The target is a DUF3859 domain-containing protein from Bacteroidia, possibly just one domain of it.

Target sequence: MKKSKKHPKIKIESFGRYTKWNRGSRDIPKILEFTNIVEAIEGNEFGMILHITGGKGSKIDYCIKHPPFKDKNGNTEPDFTGTCLVNTNDYKFYIGDCIWLPLEDKCGTWLVQVLFEGKVIAEEKFEVIPEK

Starting minibinder, 85 residues: MKREIEILAYIYEKELERRAEANRKYRAKEPPARGPNIADPYGYTPEEYDESLEAIGKKFGITPEEVQEIQDLGDEIAEELLKKQ

Computed backbone of the complex, before any changes:
Amino acid sequence: MKKSKKHPKIKIESFGRYTKWNRGSRDIPKILEFTNIVEAIEGNEFGMILHITGGKGSKIDYCIKHPPFKDKNGNTEPDFTGTCLVNTNDYKFYIGDCIWLPLEDKCGTWLVQVLFEGKVIAEEKFEVIPEK
Amino acid sequence: MKREIEILAYIYEKELERRAEANRKYRAKEPPARGPNIADPYGYTPEEYDESLEAIGKKFGITPEEVQEIQDLGDEIAEELLKKQ
Repeated sequence: MKKSKKHPKIKIESFGRYTKWNRGSRDIPKILEFTNIVEAIEGNEFGMILHITGGKGSKIDYCIKHPPFKDKNGNTEPDFTGTCLVNTNDYKFYIGDCIWLPLEDKCGTWLVQVLFEGKVIAEEKFEVIPEK
Repeated sequence: MKREIEILAYIYEKELERRAEANRKYRAKEPPARGPNIADPYGYTPEEYDESLEAIGKKFGITPEEVQEIQDLGDEIAEELLKKQ
């Protein structure tokens, strides 16, 4: 019995500013603007859409590194992390975040990464700036 | 041979059921949560996938790893057949 080793191929389909994503929705948001610069406006959605070919059944990790804003207890909020399943051999998904109040502490560098077996396989860097 | 084909058919049947269930849950409601925004339509979570492998393995008296191997082989064969189109 030959065992096949899976090799997911990852491509960033789009990155930038997207339509509003309702938390818990499975619908992929639509791209509004291809950009690495995002204004700190409440509800602005930004991130990337990935297209993964092959690797059905694989697990991939994600990490969003963000400015050092505080949680409700006054501690610096850690990197946002988690794990996703590659559901098909032709798989598309969105990862990102939105801007929430207060706006000022969201300004700065955001790094959105996807990892496979501990190695970064896709990333986009965003600069969140004050609304002009 | 027959047994592996039976297991594979069951795996694919459960995959279709999961996707139908995910679609129903999407239409029902979702509570908000704080964290990264992930849009992943019609898919298993990692936990659901692991639970499915375990349940199928129990049904057929094999390990979850063996279930995964059967699925991988079936997917590989299907992909090869499509290339001959």

All structures and binding changes here are computational predictions, not experimental observations.

The site centres on a target strand, where Y94 and G96 pair with the backbone of binder A39 and N37. Around it lie the target's W21 to I28 loop, a hydrophobic patch including Y62, and a surface bearing K56, L85 and N87. Each candidate is made from the current lead, initially the starting design, and all swaps are in the binder.

## Candidate 1

The binder bearing R to K at position 3 and I to V at position 38 is predicted to stick about as well as the current lead. Position 3 has no steady target contact either way. On the binder's strand, the shorter V38 keeps target Y62 but loses C84 and I95, apparently at little net cost. Neither swap is kept.

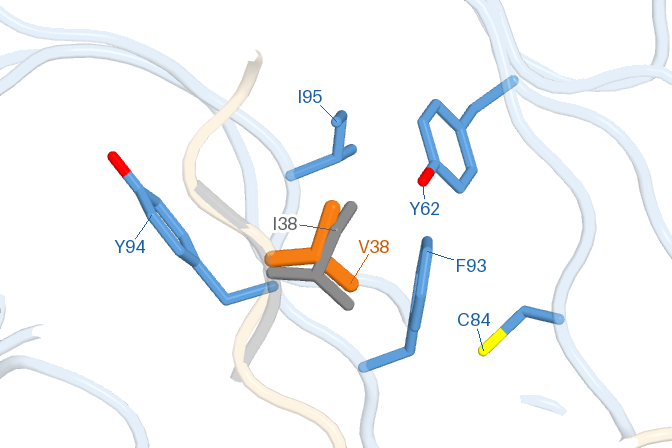
I to V at position 38, with the old side chain gray, the new one orange and target residues, including Y62, C84 and I95, blue. In every panel, a dashed line is a polar contact in that particular model; only those that persist from model to model count as bonds in the text.

## Candidate 2

With P to E at position 41, the modelled binder appears to match the current lead. The loop proline rests against target R26, while glutamate only grazes it, suggesting that this contact matters little here. The lead stays.

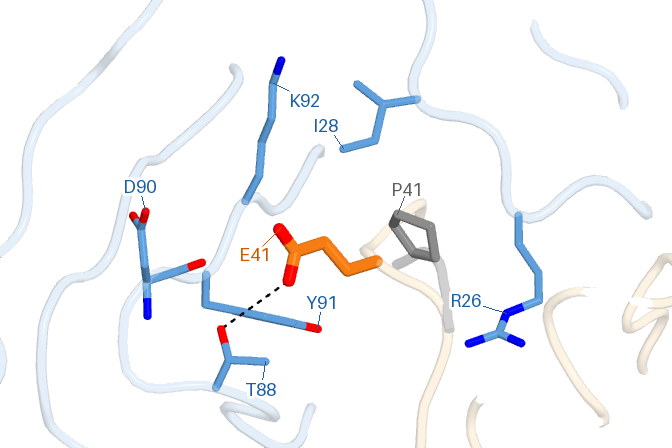
P to E at position 41, with target R26, I28 and K92.

## Candidate 3

The swaps are Y to F at position 26 and E to Q at position 76; predicted binding holds roughly steady. Loop residue F26 keeps target R26 and adds G24 and S25, without evident benefit. Position 76 makes no lasting contact before or after. Neither swap carries forward.

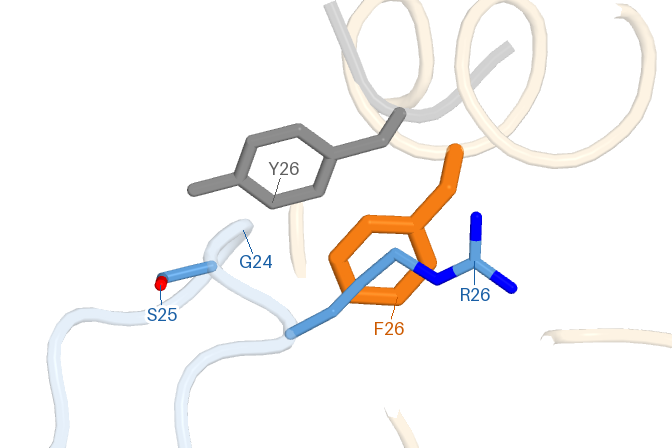
Y to F at position 26, with target G24, S25 and R26 and the old binder overlaid on the new pose.

## Candidate 4

After Y to Q at position 44, the modelled interface is plausibly as stable as before. Both residues lie against target L85 and hydrogen-bond to N87, so the ring seems dispensable in this loop position. Contacts elsewhere are both gained and lost, and the lead is unchanged.

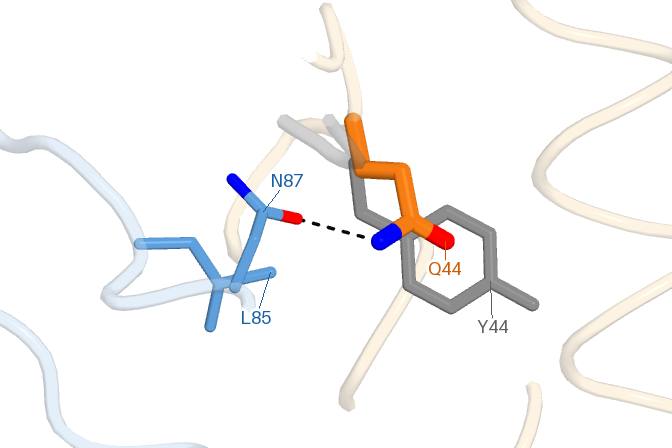
Y to Q at position 44, with target L85 and N87.

## Candidate 5

For E to F at position 15 and E to N at position 30, the predicted outcome is a loss of affinity. E15, in the first helix, forms a salt bridge with target K56, while loop residue E30 has no steady partner. The candidate cannot be placed reliably. Losing the charge pair is a possible cause, but the swaps are not separated, and both are dropped.

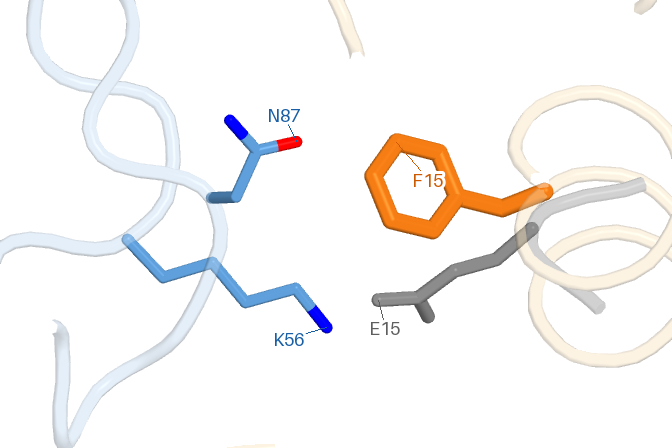
E to F at position 15, with target K56 and N87.

## Candidate 6

The binder bearing Y to W at position 12 is expected to stick about as well as the current lead. This first-helix tyrosine only brushes target K56, and the larger tryptophan finds no steady contact, consistent with a peripheral position. Y12 stays.

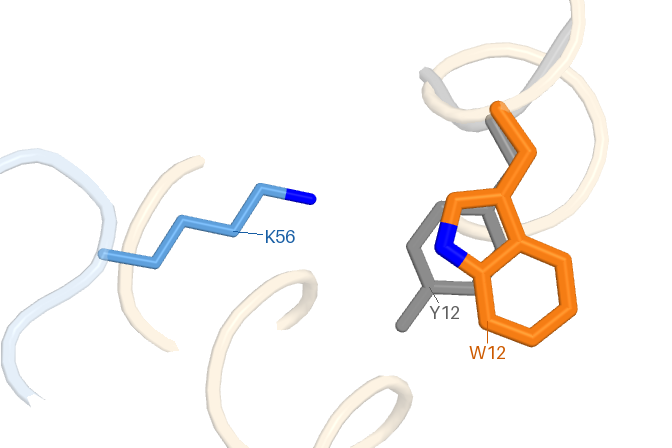
Y to W at position 12, with target K56.

## Candidate 7

With Y to R at position 49, the binder is predicted to underperform the current lead. Y49, in the second helix, sits against target G57 and L85. The arginine version has no trustworthy pose, but a charged group probably suits this nonpolar spot poorly. The swap is discarded.

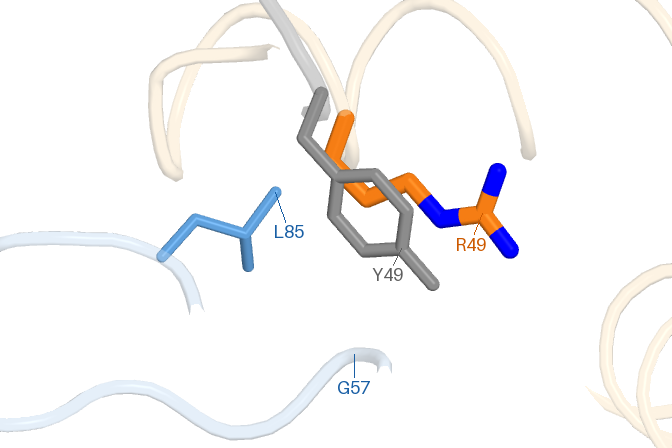
Y to R at position 49, with target G57 and L85.

## Candidate 8

The swaps are R to K at position 34 and D to S at position 40; computed binding stays about level. Binder R34 pairs with target D97 and touches W100, but sits near the like-charged R23; K34 merely skims R23 and E77. Lost attraction and relieved repulsion may cancel. S40 keeps the hydrogen bond to target Y91 and loses the one to N87. Neither loop swap is kept.

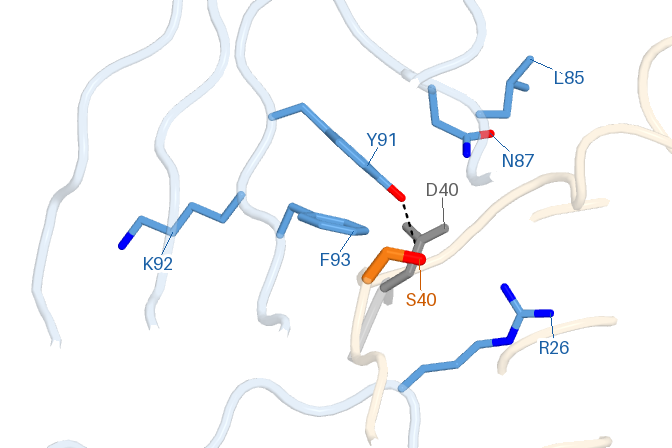
D to S at position 40, with target R26, N87 and Y91.

## Candidate 9

After E to D at position 15 and Y to L at position 49, the interface is predicted to be far more stable. D15 retains the salt bridge to target K56 and adds contact with T88. L49 keeps target L85 but leaves G57.

The pose shifts: binder A22 and N23 now meet target R26, with N23 hydrogen-bonding to its backbone, while binder Y44 and P46 give up some packing. The shorter side chains may let the binder settle differently, though this candidate alone cannot divide the credit. It becomes the current lead.

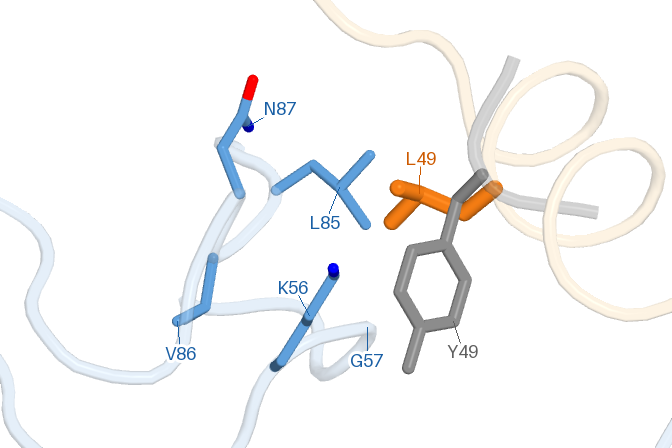
Y to L at position 49, with target G57, L85 and N87 and the old binder overlaid on the new pose.

## Candidate 10

For Y to I at position 26 and D to E at position 50, the prediction is a large loss of affinity. In the current lead, the Y26 backbone hydrogen-bonds to target R26, and second-helix D50 has no steady contact. No reliable pose emerges. Branched isoleucine might distort the loop, but the contacts do not settle the cause. Both swaps are dropped.

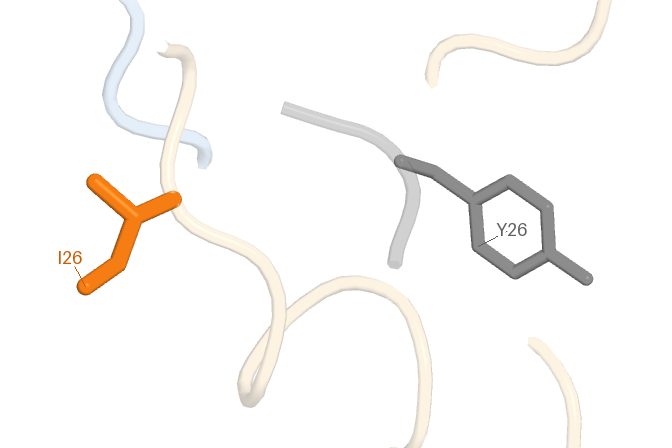
Y to I at position 26, overlaid on the earlier design's pose, with no target residue near enough to draw.

## Candidate 11

The binder bearing L to Y at position 49 is predicted to stick far worse than the current lead. Tyrosine touches target G57 again alongside L85. Meanwhile, binder D15 loses target T88, and the A22 packing and N23 hydrogen bond to target R26 disappear. Since D15 remains, this reversal isolates the importance of leucine, which probably permits the shifted pose. L49 stays.

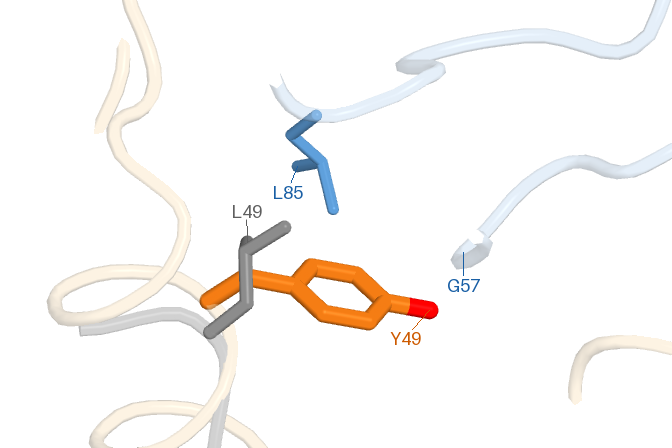
L to Y at position 49, with target G57 and L85 and the old binder overlaid on the new pose.

## Candidate 12

With I to V at position 38 and A to Y at position 39, the modelled binder falls far short of the current lead. I38 touches target Y62 and C84, while A39 pairs with the Y94 backbone and tucks against I28. The candidate's placement is uncertain. Valine was tolerated in the earlier pose, so crowding by tyrosine is the likelier, though unproven, explanation. Neither swap is kept.

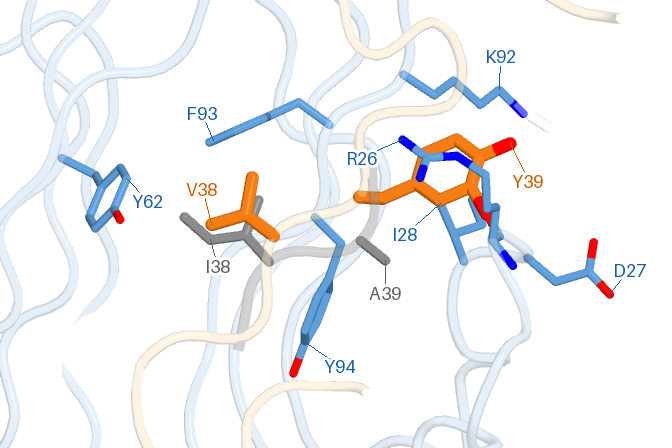
A to Y at position 39 and I to V at position 38, with target I28, Y62 and Y94.

## Candidate 13

The swap is P to E at position 41, now on the shifted lead; predicted binding drops sharply. Here P41 nestles against target I28, K92 and F93, and the glutamate version yields no dependable pose. The same swap was neutral when proline touched only R26, so its new, more hydrophobic seat may be less forgiving of charge. P41 stays.

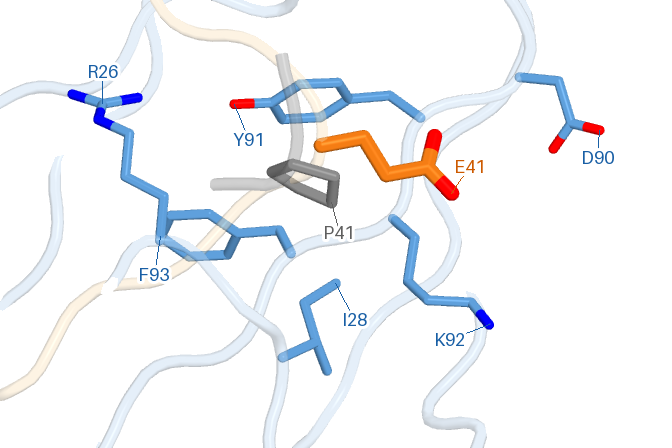
P to E at position 41, with target I28, K92 and F93.

## Candidate 14

After G to F at position 43, the modelled interface is much less stable. The G43 backbone hydrogen-bonds to target N87, and the candidate cannot be positioned with confidence. This loop may need glycine's backbone freedom, or simply lack room for a ring. The lead stands.

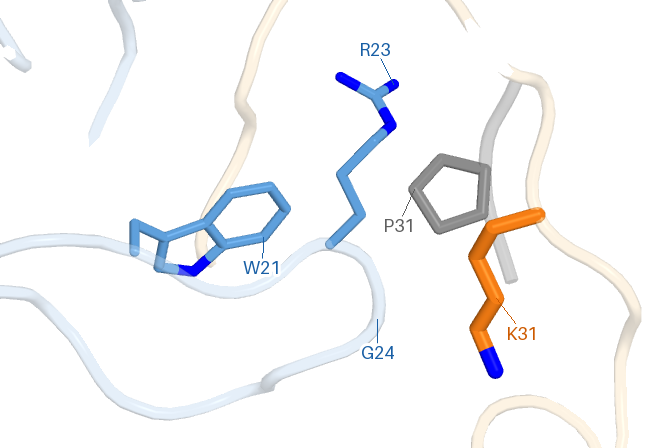
G to F at position 43, with target R26 and N87.

## Candidate 15

For R to A at position 27 and P to K at position 31, the predicted outcome is a large loss of affinity. Both original loop residues engage target R23: R27 hydrogen-bonds to its backbone and P31 leans against it. The new contacts are uncertain. A lost bond, a looser loop or lysine beside arginine could each contribute. Both swaps are discarded.

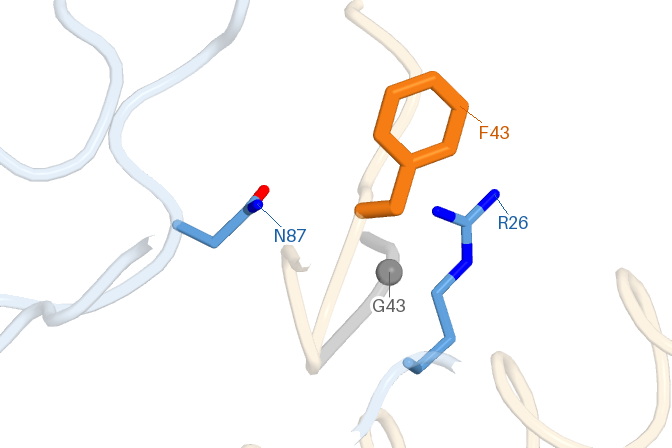
P to K at position 31, with target W21, R23 and G24.

## Candidate 16

The binder bearing A to V at position 28 is predicted to stick better than the current lead. Both loop residues touch target G24 and share a backbone hydrogen bond with it. Binder P31 now also reaches G24, and the R34 and G35 backbones bond to target R23. Valine may steady the loop enough to outweigh the lost salt bridge to target K56 and lost packing with C84 and W100. The swap is kept.

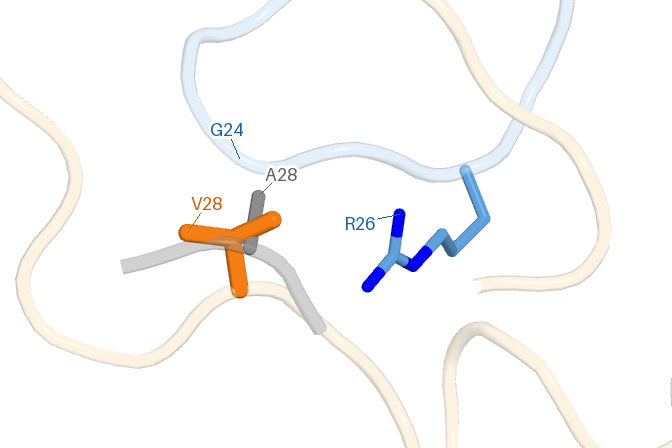
A to V at position 28, with target G24 and R26.

## Overall best

Candidate 16 is the best design, combining E to D at position 15, A to V at position 28 and Y to L at position 49. It is predicted to bind far better than the start, with a confidently modelled interface.

Final sequence: MKREIEILAYIYEKDLERRAEANRKYRVKEPPARGPNIADPYGYTPEELDESLEAIGKKFGITPEEVQEIQDLGDEIAEELLKKQ

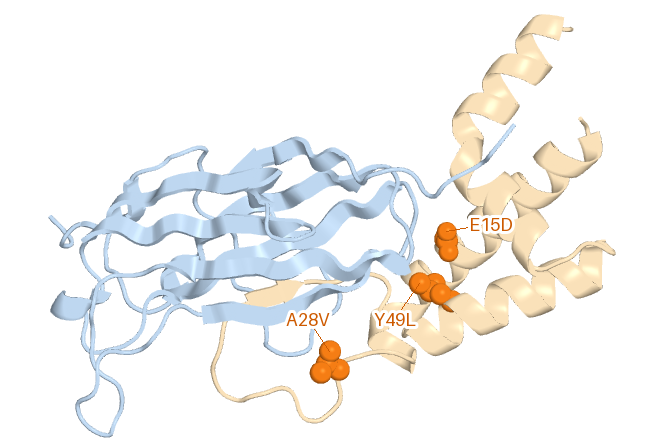
The final complex, with the target pale blue, the binder pale orange and side chains that differ from the start as orange spheres.

## What this target wants

The predictions favor a short binder strand, N37 to A39, paired with target G96 and Y94. Polar N37 also bonds to target R23 and E45, while nonpolar P36 and I38 cover target Y62. Small A39, proline at 41 and glycine at 43 appear to suit the close fit along this stretch.

On one flank, the predictions favor leucine at 49 against target L85, over tyrosine or arginine. On the other, binder A22, N23, Y26, R27, V28 and P31 hold the target's R23 to R26 loop through packing and backbone hydrogen bonds, with valine preferred to alanine at 28. The separate value of D15 is unresolved.

In this pose, the predictions argue against glutamate at 41 and a bulky ring at 43. Paired swaps suggest, less firmly, avoiding bulk at 39 and preserving positions 26, 27 and 31. A swap tolerated in one pose needs checking again once the binder shifts.